# A nanobody against a MerR-family regulator

The target is a MerR-family transcriptional regulator from Lactobacillales, possibly a single domain of it: MKEKEFRRNMAVFPIGSVMKLTDLSARQIRYYEDQELIKPDRNEGNRRMYSLNDMDRLLEIKDYISEGYNIAAIKKNMLNVRRSPRKP

The starting binder is a nanobody (VHH): QVQLVESGGGSVQAGGSLRLSCAASGNTSSIDVLGWFRQGPGKEREGVASISRSDSNKYYTDSVKGRFTISQDNAKNTIYLQMNSLKPEDTAMYFCAGFELTLNSRSPNLEPAYWGRGTQVTVSS

Predicted structure:
């Protein structure tokens, strides 16, 4: 994994920081994990830790919600991107 | 100001082990994450492992999971990389790096603040 990509995947944000930065509740963040829209890491205390990439996905979910999408439509749009990688 | 100094590199046969150390000196209070990166011959620098200083959360690149273990001793401002089951493709210059978290509601970032000079690891088949 190249340096820049690795840096964006370092799981360094505890949930408190994520809540503050995204203005989401812990319940909302865990719900999006249950929907497989994010996959946070776990520390040695078994607490969720989030990366910059996880943060970007949460902010993207917020954008979809602000545009009137429900969760089913969000999953379709975000999971389809995962299934069809874009060429450079 | 802050210096990162790697040690423990060397030559070893495939299947062998090495332990790298990275000692941080100076005012390290701004460093939130420490990590190991490597650059093999003719390759771009890649991430290997990282550890959060506050909660010891670890992250590994897939190719080293189960073989490498990162750890820290905060009293000595030192991190370690235990490298087991070494392969020729692990041959690289290994660098220690320190990162500062910048929290911003619109643009969170993880800035590379300091780099060591590196230590060579060579794994012969």
């Amino acid at each position: 994994m190249k340096e820049k990509e690795f840096r964006r995947n370092m799981a360094v944000f505890p949930i408190g920081s994520v809540m503050k930065l995204t203005d989401l509740s812990a319940r909302q963040i865990r719900y999006y994990e249950d929907q497989e829209l994010i996959k946070p890491d776990r520390n040695e205390g078994n607490r969720r830790m989030y990366s910059l990439n996880d943060m970007d996905r949460l902010l993207e979910i917020k954008d979809y919600i602000s545009e009137g999408y429900n969760i089913a439509a969000i999953k379709k749009n975000m999971l389809n991107v995962r299934r069809s990688p874009r060429k450079p | 100001q802050v210096q990162l100094v790697e040690s423990g590199g060397g030559s070893v046969q495939a299947g062998g082990s090495l332990r790298l150390s990275c000692a941080a000196s100076g005012n390290t209070s701004s460093i939130d994450v420490l990590g190991w990166f490597r650059q093999g011959p003719g390759k771009e620098r890649e991430g290997v492992a990282s550890i959060s200083r506050s909660d010891s959360n670890k992250y590994y690149t897939d190719s080293v999971k189960g073989r490498f273990t990162i750890s820290q001793d905060n009293a000595k401002n030192t991190i370690y990389l235990q490298m087991n089951s070494l392969k020729p493709e692990d041959t690289a210059m290994y660098f220690c790096a320190g990162f500062e978290l910048t929290l911003n509601s619109r643009s969170p970032n993880l800035e590379p603040a300091y780099w060591g000079r590196g230590t060579q690891v060579t794994v012969s088949s």

Numbering is sequential along each chain and follows no antibody scheme. All structures and outcomes here are computed predictions, and real binding may differ.

The site centres on a largely hydrophobic target loop, Met10 to Pro14, together with the helical residues Phe6, Leu21, Leu52, Met55 and Leu59. Charged target residues border it, including Glu3, Arg7, Arg8 and Asp56.

In the starting design, the binder's framework meets the target's N-terminus, with Phe37 against target Glu3 and Phe6. Val33 in CDR1 touches target Met10 and Val12, while Tyr59 in CDR2 lies on target Phe6, Asn9 and Met10. CDR3 reaches across target Arg7, Phe13, Leu21 and Leu52. Each mutant is built on and compared with the best design so far, called the template.

## 1. V33I, P108T, L110F

These edits leave predicted binding about the same, so the template stays. The pose shifts: binder Thr108 gives up proline's contacts with target Leu52 and Met55, while binder Phe110 covers both, along with target Phe13, Leu21 and Leu59. Binder Ile33 trades target Met10 for Phe13. The larger ring may make up for the lost proline packing.

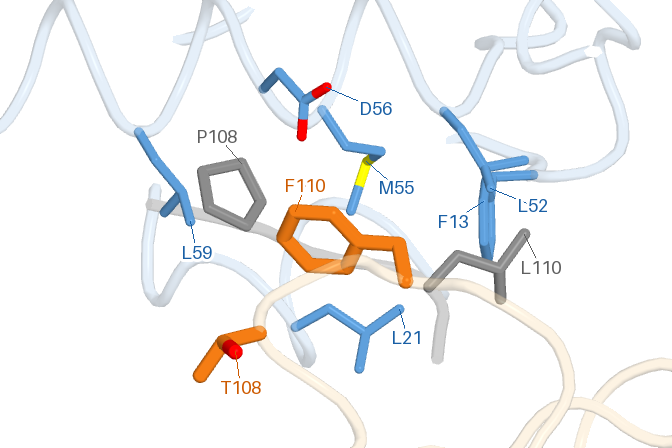
L110F and P108T near target Phe13, Leu52 and Met55, with the old binder laid onto the new pose, old side chains gray, new ones orange and target residues blue. The close-ups each come from a single predicted structure, whose polar contacts are dashed; some don't hold up in repeat predictions, and the text doesn't count them.

## 2. S56E, Y59H, L103F

This mutant is predicted to bind far worse. It has no reliable pose, so only the old contacts offer clues. Binder Ser56 has no steady partner, which casts suspicion on shrinking Tyr59 against target Phe6 and Met10, or enlarging binder Leu103 against target Leu21.

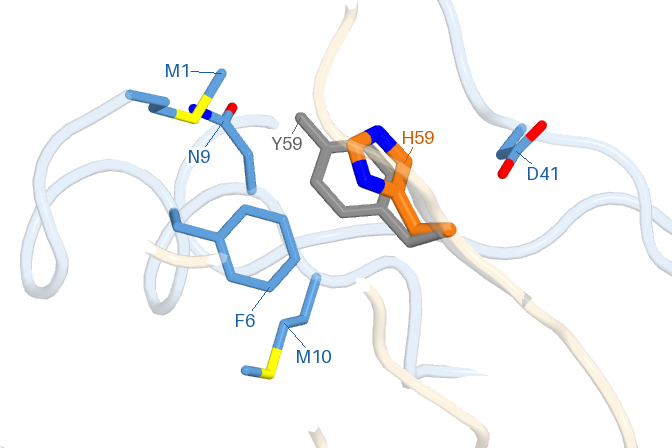
Y59H, overlaid on the template's pose, near target Phe6, Asn9 and Met10.

## 3. N57D, K58W, P112K

Predicted binding is greatly reduced, and the binder cannot be placed with confidence. In the template, binder Asn57 rests on target Met49 and binder Pro112 on target Arg7. An acid beside methionine and a lysine beside arginine could both be unfavorable.

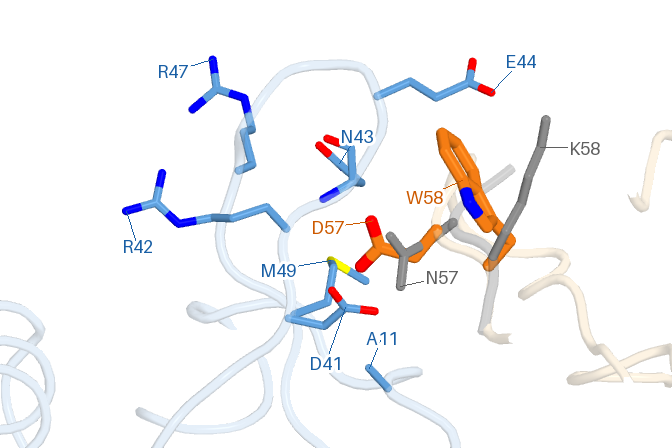
N57D and K58W, overlaid on the template's pose, near target Asn43 and Met49.

## 4. L103V, S107R, A113E

Predicted binding is improved, and all three edits enter the template. Two binder positions that lacked steady contacts now form salt bridges, Arg107 with target Asp56 and Glu113 with target Arg7. These plausibly outweigh the nearby like charges of target Arg8 and Glu3, and the loss of a backbone hydrogen bond from binder Leu110. Binder Val103 keeps the contact with target Leu21.

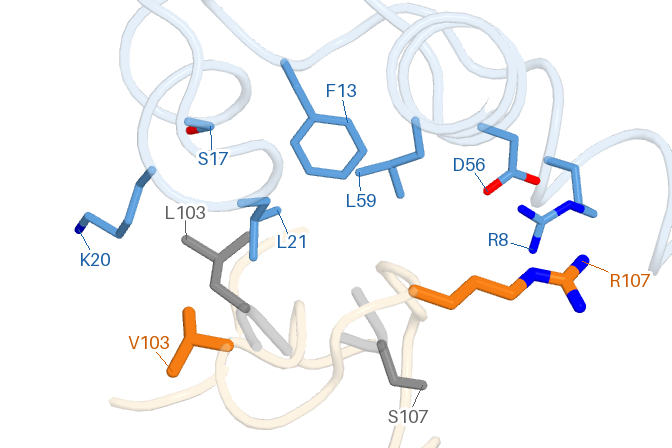
S107R and L103V near target Arg8, Leu21 and Asp56.

## 5. F99D, V103N, R107Y

The mutant is predicted to bind far worse, with no dependable pose. Tyrosine cannot reproduce binder Arg107's salt bridge to target Asp56. The other edits put polar groups where nonpolar side chains lay against target Arg7 and Leu21, which may add to the cost.

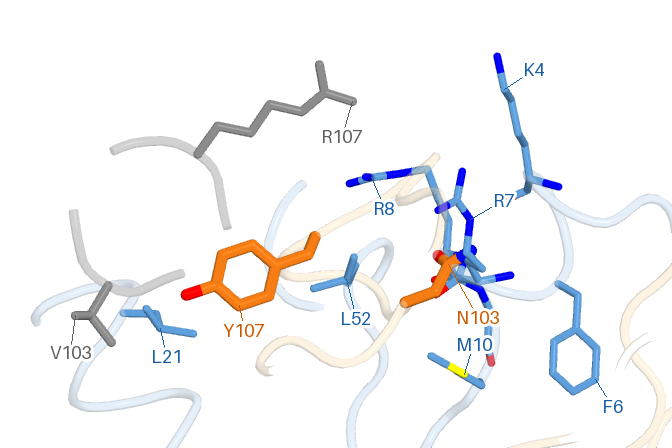
R107Y and V103N, overlaid on the template's pose, with target Arg8, Leu21 and Leu52.

## 6. S50T, N57G, R106S

Together these edits reduce predicted binding. Binder Asn57 hydrogen-bonds to target Asn43 and the Val12 backbone, and binder Arg106 pairs with target Asp63. Glycine and serine lose these links, and binder Arg107's salt bridge also goes. Binder Thr50 adds contact with target Met10, apparently too little to compensate.

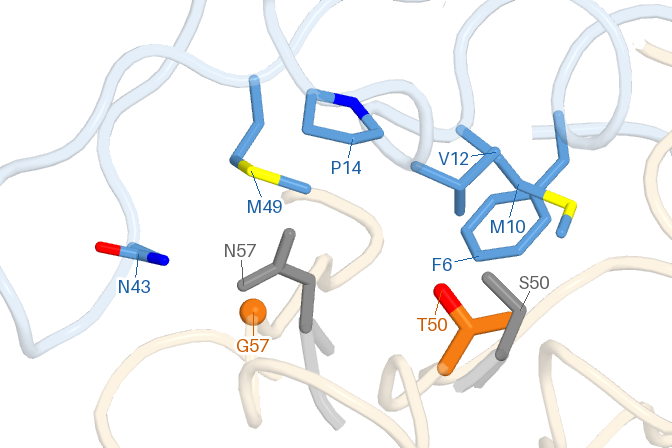
N57G and S50T near target Met10, Val12 and Asn43.

## 7. Y59H, L101Y, E113K

Predicted binding is sharply reduced. Reversing the charge of binder Glu113 removes its salt bridge with target Arg7, a likely contributor. Binder His59 no longer reaches target Ala11, as tyrosine does in this template, whereas binder Tyr101 retains leucine's contacts with target Phe13 and Leu21.

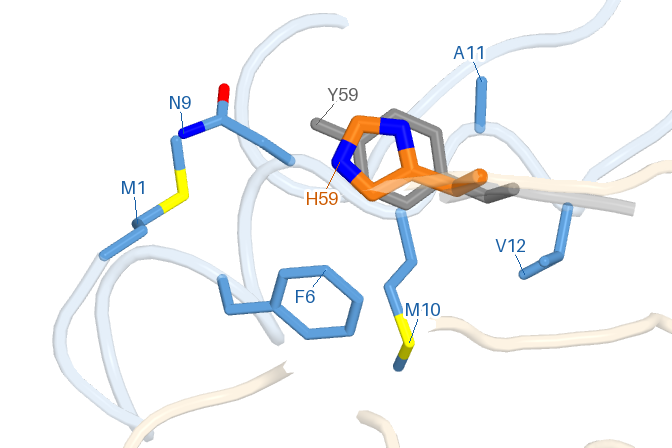
Y59H near target Phe6, Met10 and Ala11.

## 8. Y59S, P108Y, E113Q

This combination is predicted to bind much worse. Binder Ser59 only grazes the surface that tyrosine covered, and neutral Gln113 loses the pairing with target Arg7. Binder Tyr108 meets the same hydrophobic residues as proline, so the other edits offer the readier explanation, although binder Arg107 next door also loses its salt bridge.

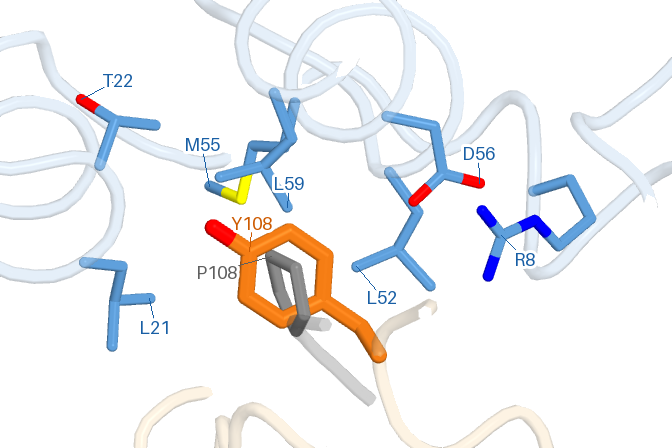
P108Y near target Leu21, Leu52, Met55 and Leu59.

## 9. V33S, Y59W, T102I

Here predicted binding is greatly reduced. The pose shifts, and binder Trp59 leaves target Phe6 and Asn9 for Asp41 and Met49. Binder Ser33 hydrogen-bonds to the target Val12 backbone but loses valine's packing against target Met10 and Phe13, while binder Ile102 hardly engages. Some framework contacts with target Lys2 and Glu3 disappear, suggesting that the new arrangement costs more than it gains.

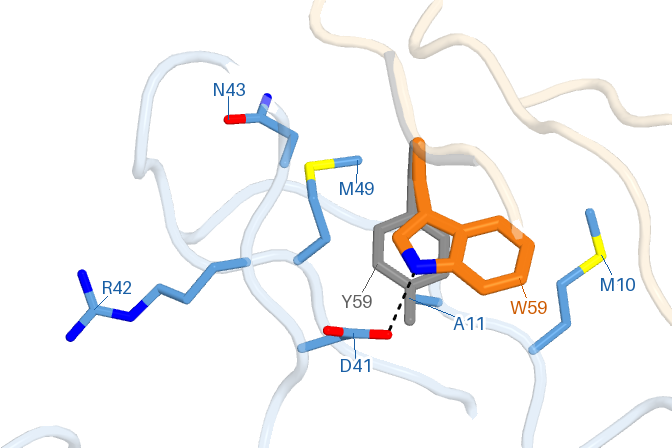
Y59W near target Met10, Asp41 and Met49, with the old binder laid onto the new pose.

## 10. S50D, N57Q, Y59N

The mutant is predicted to bind far worse, and its placement is uncertain. Binder Ser50 and Tyr59 both lie against target Phe6 in the template. Adding a charge while removing an aromatic ring probably suits that nonpolar surface poorly, and the longer binder Gln57 may miss asparagine's hydrogen bonds.

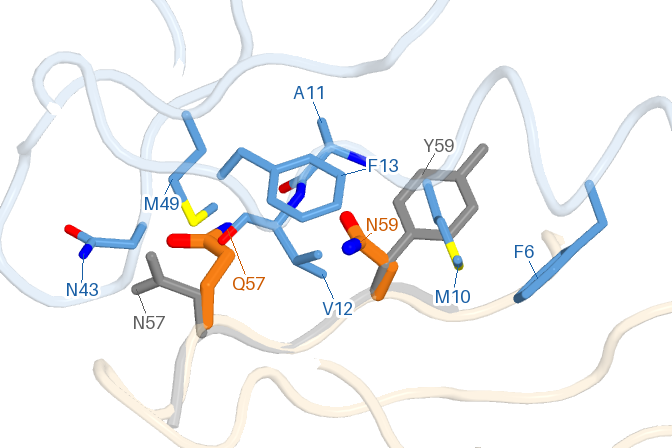
Y59N and N57Q, overlaid on the template's pose, near target Phe6, Val12 and Asn43.

## 11. D55N, N57D, L110I

These edits strongly reduce predicted binding. Binder Asp57 still bonds to target Asn43 but loses the Val12 backbone, perhaps because aspartate lacks the amide's hydrogen-bond donor. Binder Ile110 adds target Phe13, and binder Asn55 gives up only marginal contacts. Elsewhere, the salt bridge to target Asp56 is lost.

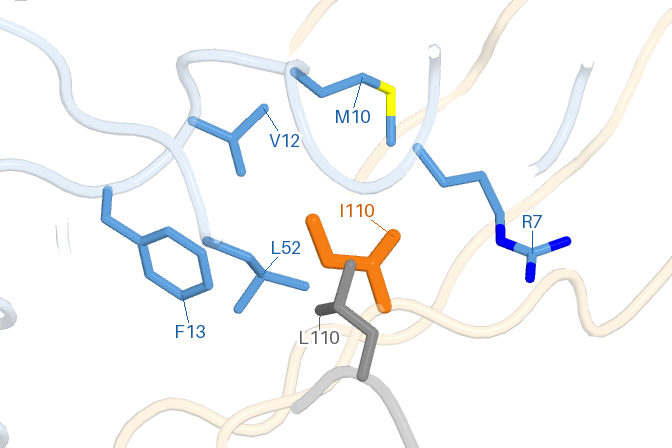
L110I near target Met10, Phe13 and Leu52.

## 12. S50D, S52P, F99R

Predicted binding is much reduced, and no trustworthy pose emerges. Judging from the template, binder Asp50 would bring a charge to target Phe6, and binder Arg99 would face the like charge of target Arg7. Proline may also distort CDR2 beside target Val12.

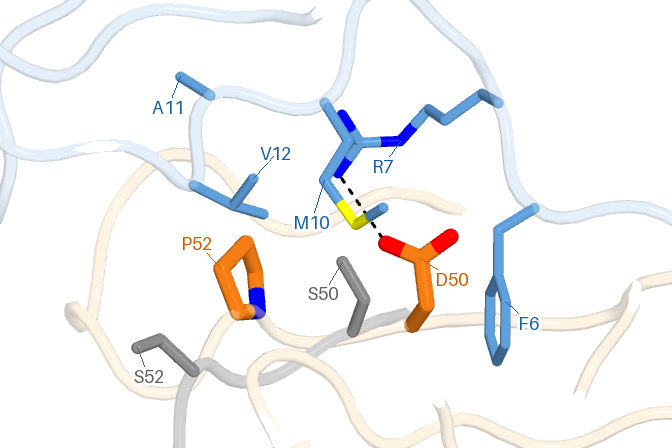
S50D and S52P with target Phe6, Met10 and Val12.

## 13. S52R, Y59I, L110F

This mutant is predicted to bind far worse. Binder Arg52 gains a hydrogen bond to the target Val12 backbone, and binder Phe110 broadens its packing. However, binder Ile59 loses target Asn9 and Ala11, and binder Arg107 no longer pairs with target Asp56. The losses seem to matter more than the additions.

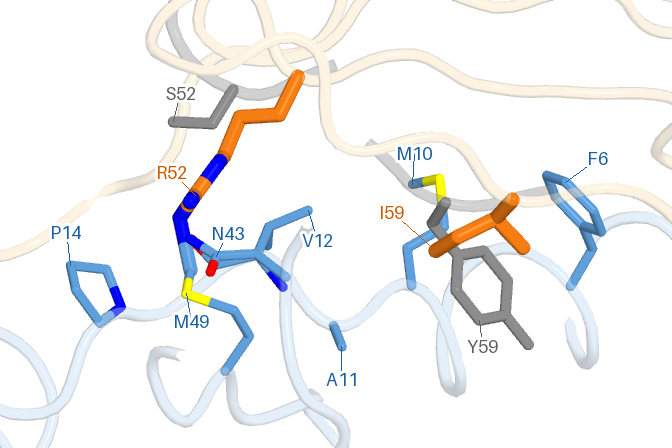
Y59I and S52R near target Phe6, Met10 and Val12.

## 14. S52Q, L101M, L110I

A large reduction in predicted binding follows. Binder Gln52 only brushes target Val12, and binder Met101 trades target Leu21 for Val12. Binder Ile110 gains contacts, but Asn57's hydrogen bond moves from target Val12 to Ala11, and the bridge to target Asp56 breaks. These modest substitutions may act partly by unsettling their neighbors.

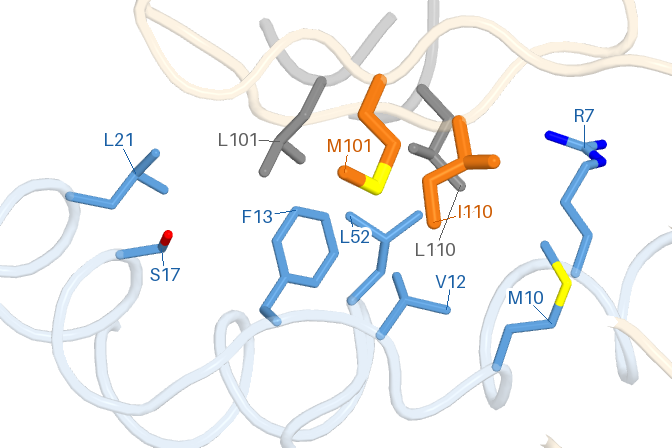
L110I and L101M near target Val12, Phe13 and Leu21.

## 15. S52R, Y59D, V103S

Predicted binding is severely reduced. Binder Asp59 exchanges aromatic packing for a hydrogen bond to the target Ala11 backbone and sits near the like charge of target Asp41. Binder Ser103 scarcely reaches target Leu21. Binder Arg52 bonds to the target Val12 backbone, but binder Asn57 loses its own bond there, so the gain is probably small.

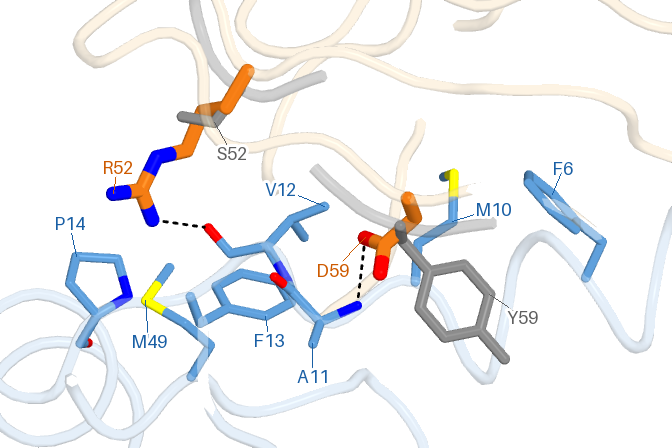
Y59D and S52R near target Phe6, Ala11 and Val12.

## 16. S52N, D55E, P108I

The mutant is predicted to bind better and becomes the template. Binder Asn52 hydrogen-bonds to the target Val12 backbone while binder Asn57 keeps its bond, and binder Glu55 settles against target Pro14. Binder Ile108 lies on target Leu52, Met55 and Leu59, and its backbone bonds to target Arg8 and Asp56. Replacing proline frees a backbone NH, which may help, though no edit can be credited alone.

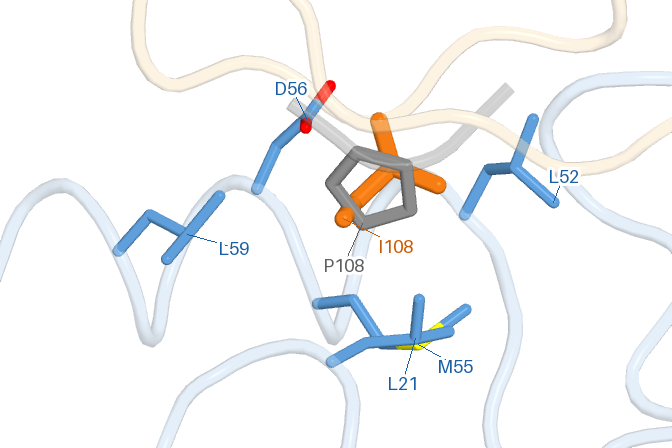
P108I near target Leu52, Met55, Asp56 and Leu59.

## 17. V103W, I108E, E113D

Against the new template, predicted binding is reduced. Binder Glu108 loses isoleucine's packing and backbone hydrogen bonds, probably because a carboxylate suits this hydrophobic patch poorly. Binder Trp103 still meets target Leu21, and binder Asp113 preserves the bridge to target Arg7.

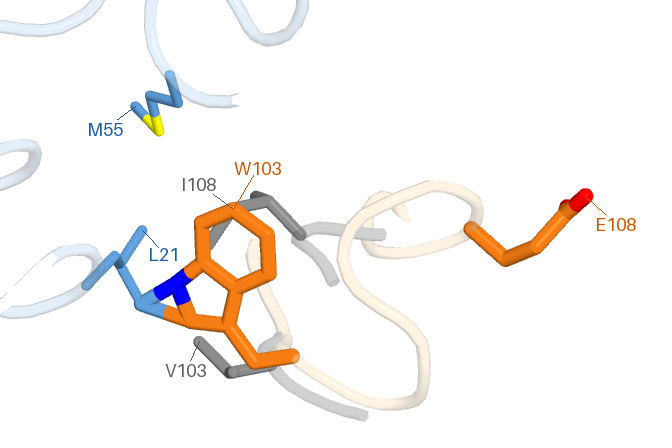
I108E and V103W near target Leu21 and Met55, with the old binder laid onto the new pose.

## 18. S30G, N57S, K58T

Predicted binding is essentially unchanged, and the template is kept. Binder Ser57 loses target Met49 but retains the hydrogen bond and packing with target Val12, suggesting that these matter more. Binder positions 30 and 58 make little or no contact before or after.

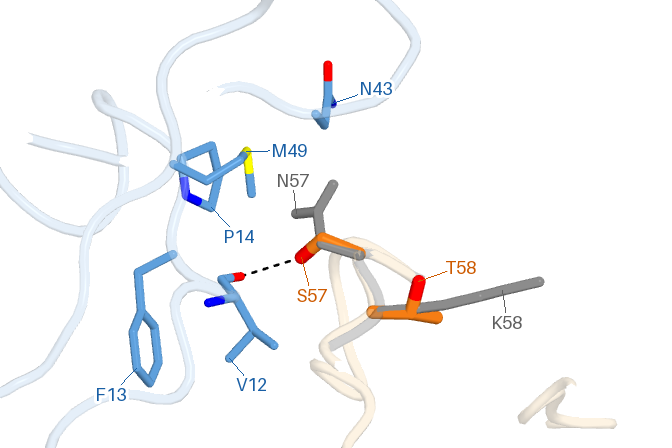
N57S and K58T near target Val12, Asn43 and Met49.

## 19. S50I, I108H, L110W

With these edits the nanobody is predicted to bind worse. Binder Trp110 spreads onto target Val12 and Phe13, while binder Val33 and Asn52 lose packing on that same loop, possibly through crowding. Binder His108 gains target Leu21 but loses Leu52, Asp56 and Leu59, and binder Ile50 moves from target Phe6 to Met10.

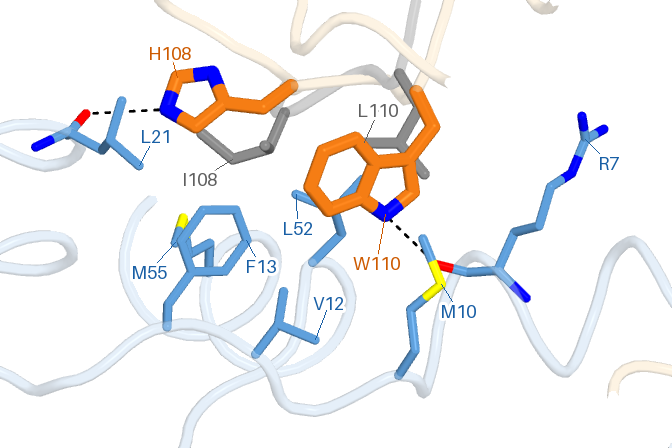
I108H and L110W near target Met10, Phe13, Leu21 and Met55.

## The final design and what the target favors

The best design is mutant 16, which carries S52N, D55E, L103V, S107R, P108I and A113E: QVQLVESGGGSVQAGGSLRLSCAASGNTSSIDVLGWFRQGPGKEREGVASINRSESNKYYTDSVKGRFTISQDNAKNTIYLQMNSLKPEDTAMYFCAGFELTVNSRRINLEPEYWGRGTQVTVSS

It is predicted to bind far better than the start, with a confidently modelled interface.

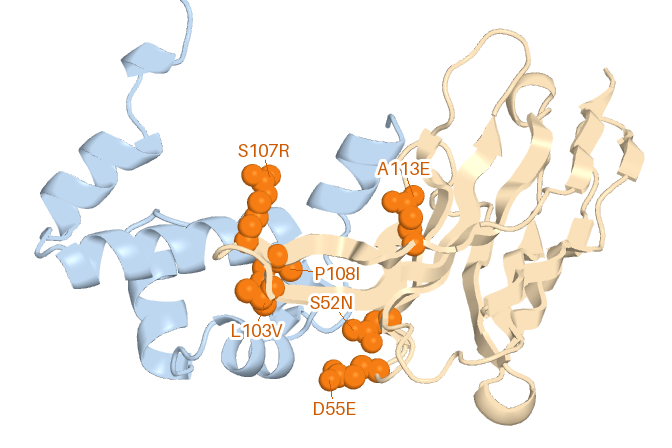
The final complex, with the target pale blue, the binder pale orange and side chains that differ from the start as orange spheres.

The predictions favor a hydrophobic centre bordered by matched charges, with the framework resting on the target's N-terminus. Because edits always come in groups, each positional preference is an inference.

In CDR2, they favor Tyr59 over target Phe6, Asn9 and Met10: every mutant replacing it is predicted to bind far worse. Binder position 50 fares best as serine. Positions 52 and 57 suit compact, neutral side chains that hydrogen-bond to the target Val12 backbone, with asparagine at both or serine at 57.

In CDR3, aliphatic Leu101, Val103, Ile108 and Leu110 cover target Met10, Phe13, Leu21, Leu52, Met55 and Leu59, while binder Phe99 lies along target Arg7. Binder Arg106 and Arg107 pair with target Asp63 and Asp56, and an acid at binder position 113 pairs with target Arg7.

The predictions disfavor breaking these salt bridges, placing charges at binder positions 50, 57, 99 or 108, and making position 103 polar. Extra bulk at binder position 110 adds contacts, but no mutant carrying it is predicted to bind better.